The target was an HNH endonuclease signature motif containing protein from Enterobacteriaceae.

Target sequence: MTADIDDIPLDVDDQRKIILRQIKQRRGQKTFRDTLISQAAKCAISGCEIIDILEAAHITAYKNDTHNHISNGLLLRCDMHTLYDLDLFAIDPDSFVIYFAPQIQDKEYVKYHGKKLHVAYKINHGALVERWKRFTEKYALTVVNSLNLTMHV

Starting minibinder: MSEEEKEKEIEELEKMAEKIIKKIDEVAKKLKKVEEGDEDAPILAQQLFWLILALGKVSKRLEKVKKQ

Every structure here, and every verdict on whether a change strengthened, weakened or maintained binding, came from computation rather than measurement.

Lys23Leu was predicted to improve binding, and this mutant became the incumbent. In the binder's first helix, lysine had rested against target Leu147. Leucine only grazed that residue, while binder Met16 gained a contact with target Asn148. An uncharged side chain may suit this greasy neighbor better, though the contacts alone did not explain the gain.

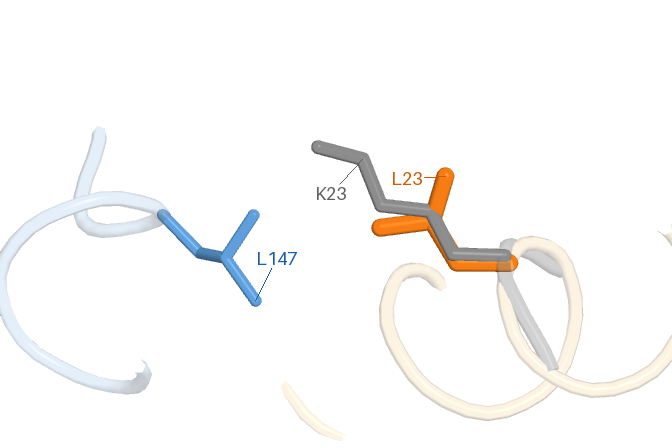
Lys23Leu beside target Leu147, with the old side chain in gray, the new one in orange and the target in blue. Here and below, any dashes link polar atoms that lie close in one sampled model; the discussion ignores those that don't recur across predictions.

Asp40Glu+Phe49Tyr was far inferior by the score and was dropped. In the binder's second helix, Asp40 had formed a salt bridge with target Lys107, and Phe49 had lain against target Tyr99 and Trp132. The mutant could not be placed reliably on the target. An added hydroxyl might fit that aromatic patch poorly, but the longer acid could also have been responsible.

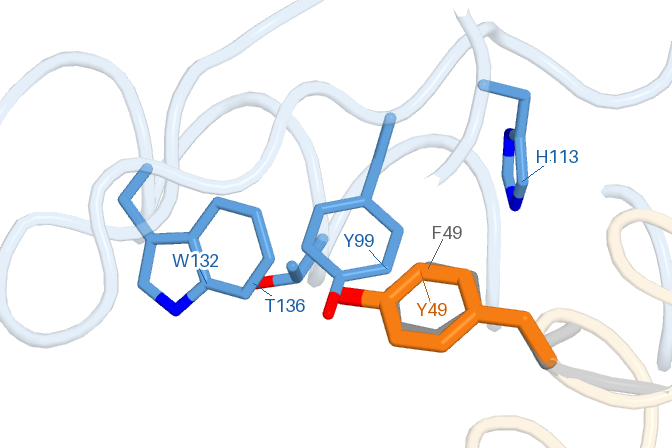
Phe49Tyr, overlaid on the incumbent's pose, with target Tyr99, His113, Trp132 and Thr136.

Glu39Ile+Leu53Phe was expected to reduce affinity sharply, so the incumbent stayed. In the binder's loop, isoleucine still touched target Lys107 but could not keep glutamate's salt bridge to it. In the second helix, phenylalanine reached target Ala140 as well as Thr136, yet binder Lys57 lost its salt bridge to target Glu137 and binder Val58 left target Val144. Lost charge pairing plausibly outweighed the added packing.

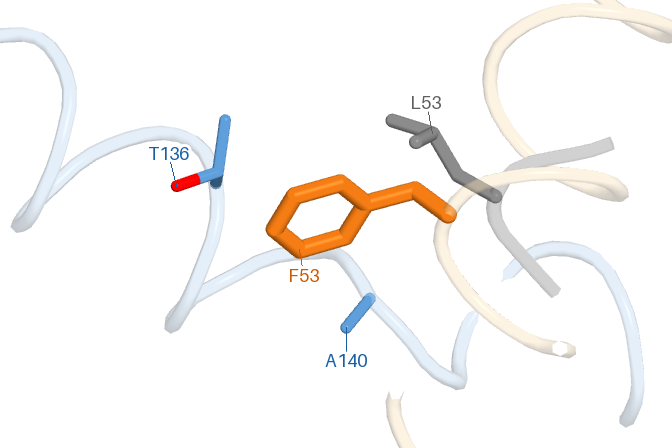
Leu53Phe with target Thr136 and Ala140.

Ile43Leu+Leu51Tyr, both in the second helix, was superior by the score and was carried forward. Binder residue 43 kept its contact with target Val110 and traded Lys107 for Gln105. Binder Leu51 had had no consistent partner, whereas tyrosine reached target Val143. The longer aromatic side chain may have extended the hydrophobic interface, although neither change was tested alone.

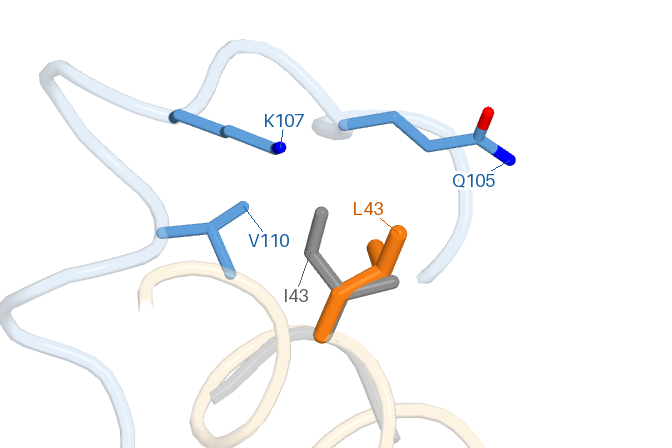
Ile43Leu with target Gln105, Lys107 and Val110.

In the first helix, Lys15Ala+Met16Leu was expected to enhance affinity, and both changes joined the incumbent. Alanine just brushed target Met151, where lysine had made no lasting contact. Leucine kept methionine's contacts with target Asn148 and Met151 and added Leu147. Binder Lys19 also gained a hydrogen bond to target Thr150 and binder Tyr51 reached target Leu147, though binder Pro42 left target Val110. Together, the changes seemed to seat the binder more snugly on this target helix.

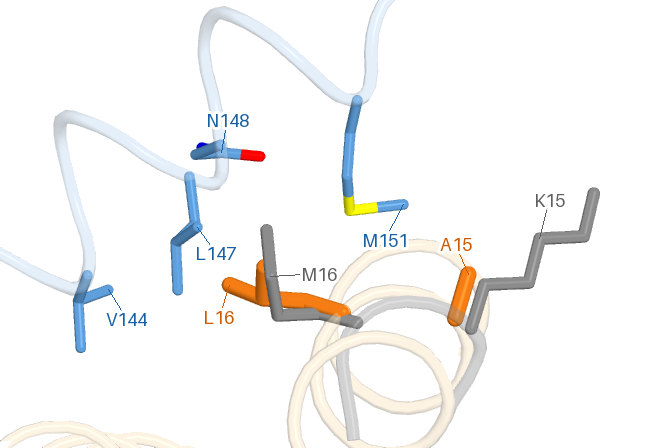
Lys15Ala+Met16Leu with target Val144, Leu147, Asn148 and Met151.

Leu43Phe+Ala54Pro was predicted to impair binding severely and was discarded. Both residues touched more of the target: phenylalanine added Lys107 and Val110 to Gln105, and proline added Ala140 to Val143. However, binder Leu16 lost target Leu147 and Asn148, and binder Lys19 lost its bond to target Thr150. Proline cannot donate a backbone hydrogen bond, so it may have distorted the second helix and shifted the first, though the bulkier Phe43 could have contributed.

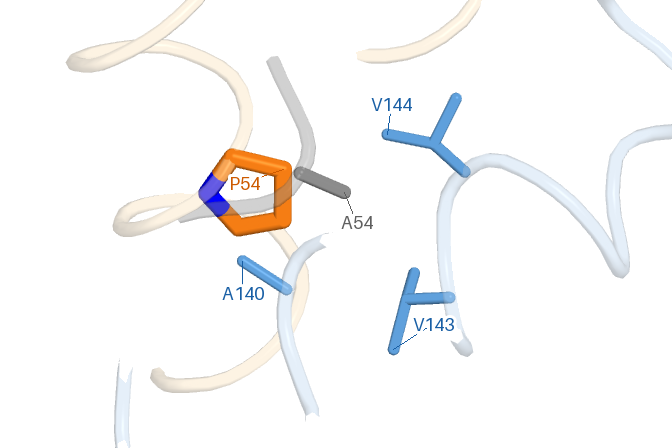
Ala54Pro with target Ala140, Val143 and Val144.

The Lys19Phe+Trp50Tyr mutant was expected to hurt badly and was not kept. Phenylalanine lay against the target but gave up lysine's hydrogen bonds to target Thr150 and the Leu147 backbone. Tryptophan, in the second helix, had spanned target Ala101, Pro102, Phe135, Thr136, Tyr139 and Ala140. Tyrosine retained its hydrogen bond to the target Phe100 backbone and picked up Val143, but lost Thr136 and Ala140. The smaller ring probably filled this pocket less well, though the change at 19 could share the blame.

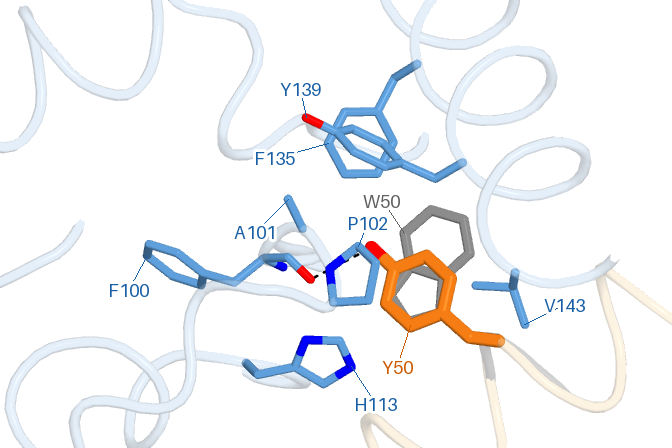
Trp50Tyr with target Phe100, Ala101, Pro102, His113, Phe135, Tyr139 and Val143.

Ser59Glu left predicted binding about the same, and the incumbent stood. Neither side chain at this second-helix position engaged the target consistently, so the new charge presumably had little to act on.

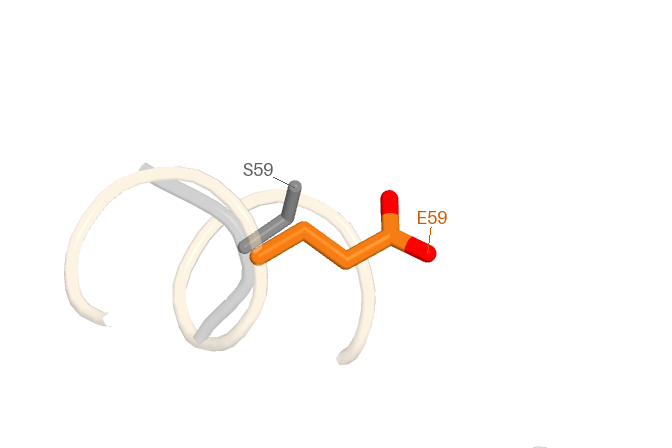
Ser59Glu, with no target residue near enough to draw.

Ala45Asp+Ile52Thr, also in the second helix, was roughly level by the score and was not adopted. Aspartate skimmed target His113 just as alanine had, and binder residue 52 had no regular target partner in either form. These peripheral positions apparently had room for polar side chains.

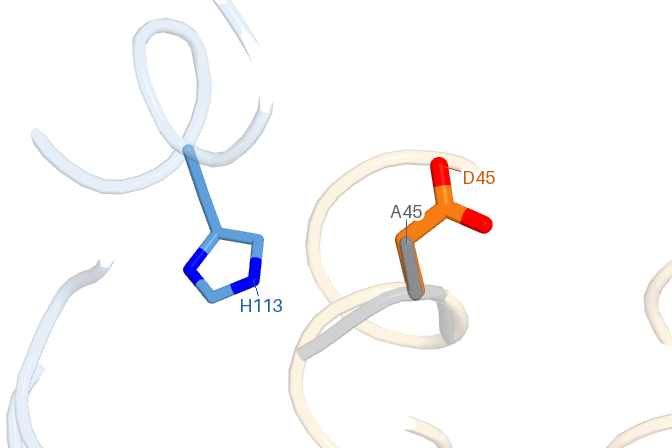
Ala45Asp beside target His113.

Lys19Leu+Gln46Leu was expected neither to help nor to hurt appreciably, leaving the incumbent in place. Binder Leu19 kept only the contact with target Met151. In the second helix, Gln46 had hydrogen bonded to the backbone of target Ala101 and Ile104. Leucine lost those bonds but added packing against target Phe100 and Pro102 while retaining Val110 and His113, and binder Pro42 regained target Val110. Nonpolar contact may have compensated for the missing hydrogen bonds.

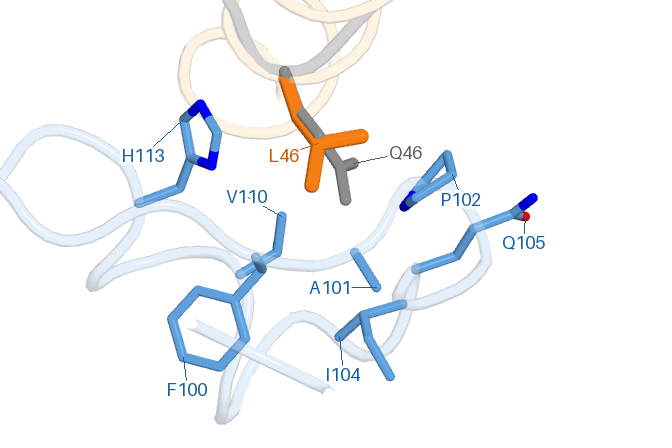
Gln46Leu with target Phe100, Ala101, Pro102, Ile104, Gln105, Val110 and His113.

With Phe49Leu+Leu53Tyr, affinity was expected to be greatly reduced, and the mutant was rejected. Binder Phe49 had met target Tyr99 and Trp132, and binder Leu53 had met target Thr136, but no dependable arrangement emerged for their replacements. Removing a ring at 49 or crowding position 53 could each have done the damage.

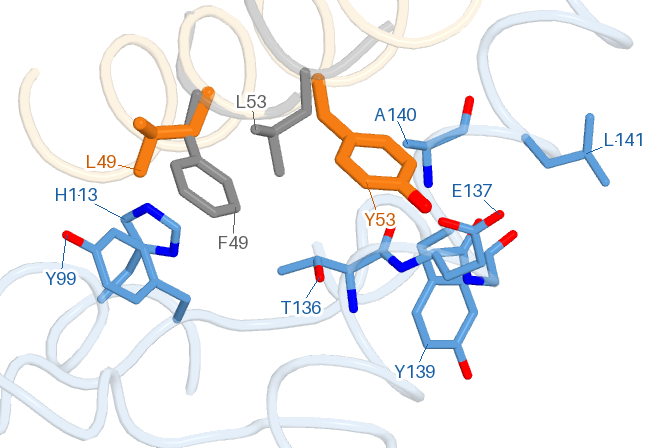
Phe49Leu+Leu53Tyr, overlaid on the incumbent's pose, with target Tyr99, His113 and Thr136 through Leu141.

Ala45Asp+Gln46Leu was predicted to leave binding essentially unchanged and was set aside. Aspartate again only brushed target His113. Leucine again exchanged glutamine's hydrogen bonds for contact with target Phe100 and Pro102, this time losing Val110, which binder Pro42 picked up. This supported the idea that the site accepts either polar bonding or modest hydrophobic packing.

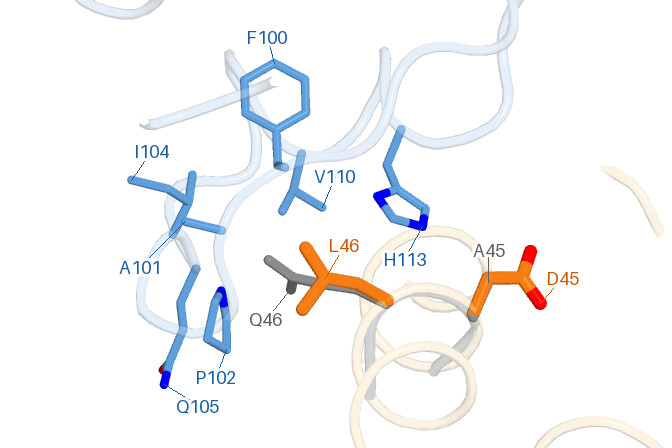
Ala45Asp+Gln46Leu with target Phe100, Ala101, Pro102, Ile104, Gln105, Val110 and His113.

Lys57His made little difference by the score, so lysine stayed. From the second helix, it had paired with target Glu137 and leaned on Ala140, whereas histidine settled against target Leu141 and Val144. That salt bridge thus looked replaceable, at least when other packing took its place.

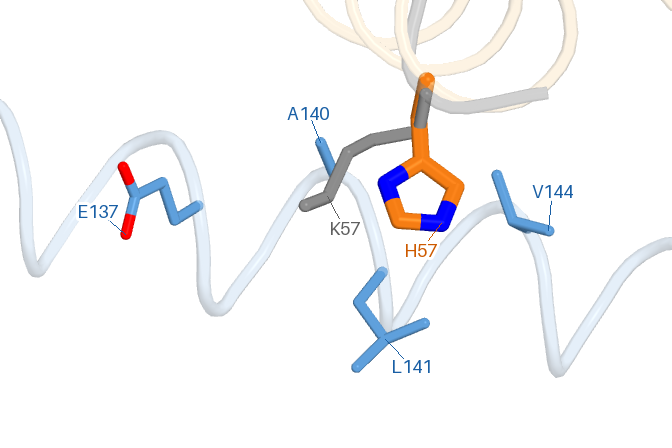
Lys57His with target Glu137, Ala140, Leu141 and Val144.

For Gln46Leu+Gln47Phe, expected affinity held about steady, and neither change was retained. Leucine once more replaced backbone hydrogen bonds with packing against target Phe100 and Pro102. Phenylalanine reached target Gln105, where binder Gln47 had made no stable contact. A ring laid against a polar loop residue may simply have offered little.

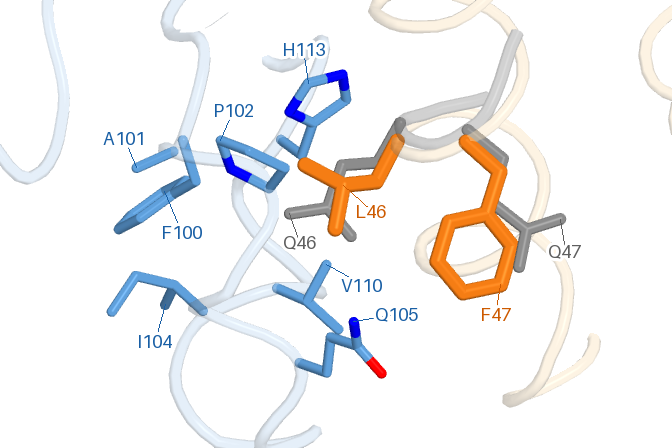
Gln46Leu+Gln47Phe with target Phe100, Ala101, Pro102, Ile104, Gln105, Val110 and His113.

Gln46Trp was predicted to impair binding greatly and was dropped. Locally it looked well connected: in place of glutamine's bonds to target Ala101 and Ile104, tryptophan bonded to the Phe100 and Ala101 backbone and also touched Pro102, Gln105 and His113. But binder Asp40 lost its salt bridge to target Lys107, binder Pro42 left target Lys111, and binder Leu43 left target Gln105. The bulky ring probably pried the start of the second helix away, making its own contacts at its neighbors' expense.

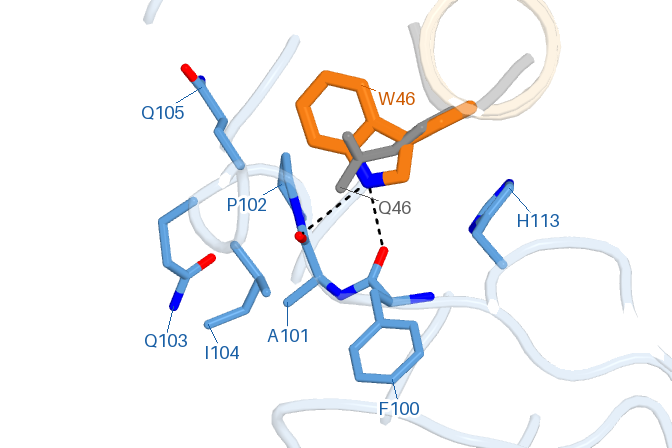
Gln46Trp with target Phe100 through Gln105 and His113.

Gly56Lys+Gln68Met was about equal to the incumbent by the score and did not replace it. Neither binder position, 56 in the second helix or 68 at the chain's end, held a target contact before or after. Binder Lys57 gained a contact with target Leu141, to no evident benefit.

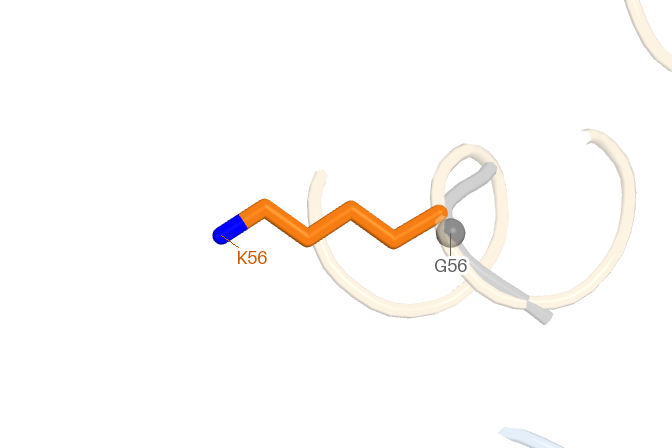
Gly56Lys, with no target residue close enough to show.

The best design overall carried Lys15Ala+Met16Leu+Lys23Leu+Ile43Leu+Leu51Tyr. It was far superior to the starting design by the score, and its interface was modelled with confidence.

Final sequence: MSEEEKEKEIEELEALAEKIIKLIDEVAKKLKKVEEGDEDAPLLAQQLFWYILALGKVSKRLEKVKKQ

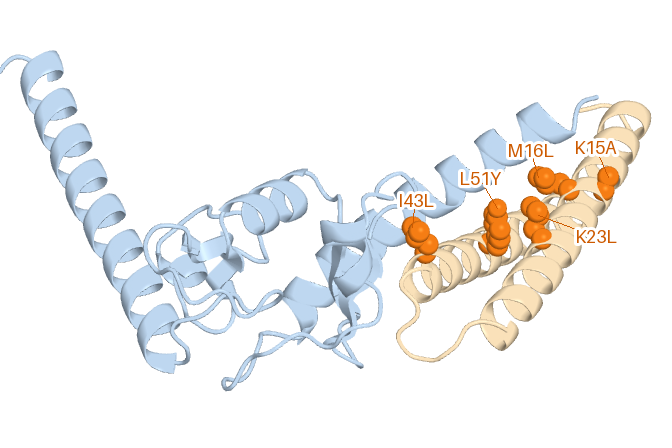
The whole final complex, with the target in pale blue, the binder in pale orange and side chains that differ from the start as orange spheres.

The predictions favored a binder that laid hydrophobic side chains along the target's helical stretch from Val143 to Met151. Binder Leu16, Ile20, Leu23 and Tyr51 all converged on target Leu147, and every accepted mutant included a change facing this stretch, although only Lys23Leu was tested alone. At the center, the favored arrangement had binder Trp50 between the target's Ala101 and Pro102 loop and the helix bearing Phe135 and Tyr139, binder Phe49 against target Tyr99 and Trp132, a medium aliphatic Leu53 against target Thr136, and a small Ala54 against target Val143. Every mutant that altered one of these central binder residues fared far worse, always with a second change present.

Binder position 46 suited a medium side chain, either glutamine bonding to the target backbone or leucine packing beside it. The predictions also favored keeping binder Glu39 and Asp40 next to target Lys107, again on evidence from paired changes, whereas the polar bonds of binder Lys19 and Lys57 appeared replaceable. The changes tried at binder positions 45, 47, 52, 56, 59 and 68 were tolerated without gain. The clearest thing to avoid was tryptophan at 46, followed, less certainly, by aromatic rings at 53, a smaller ring at 50, replacement of Phe49 and proline within the second helix.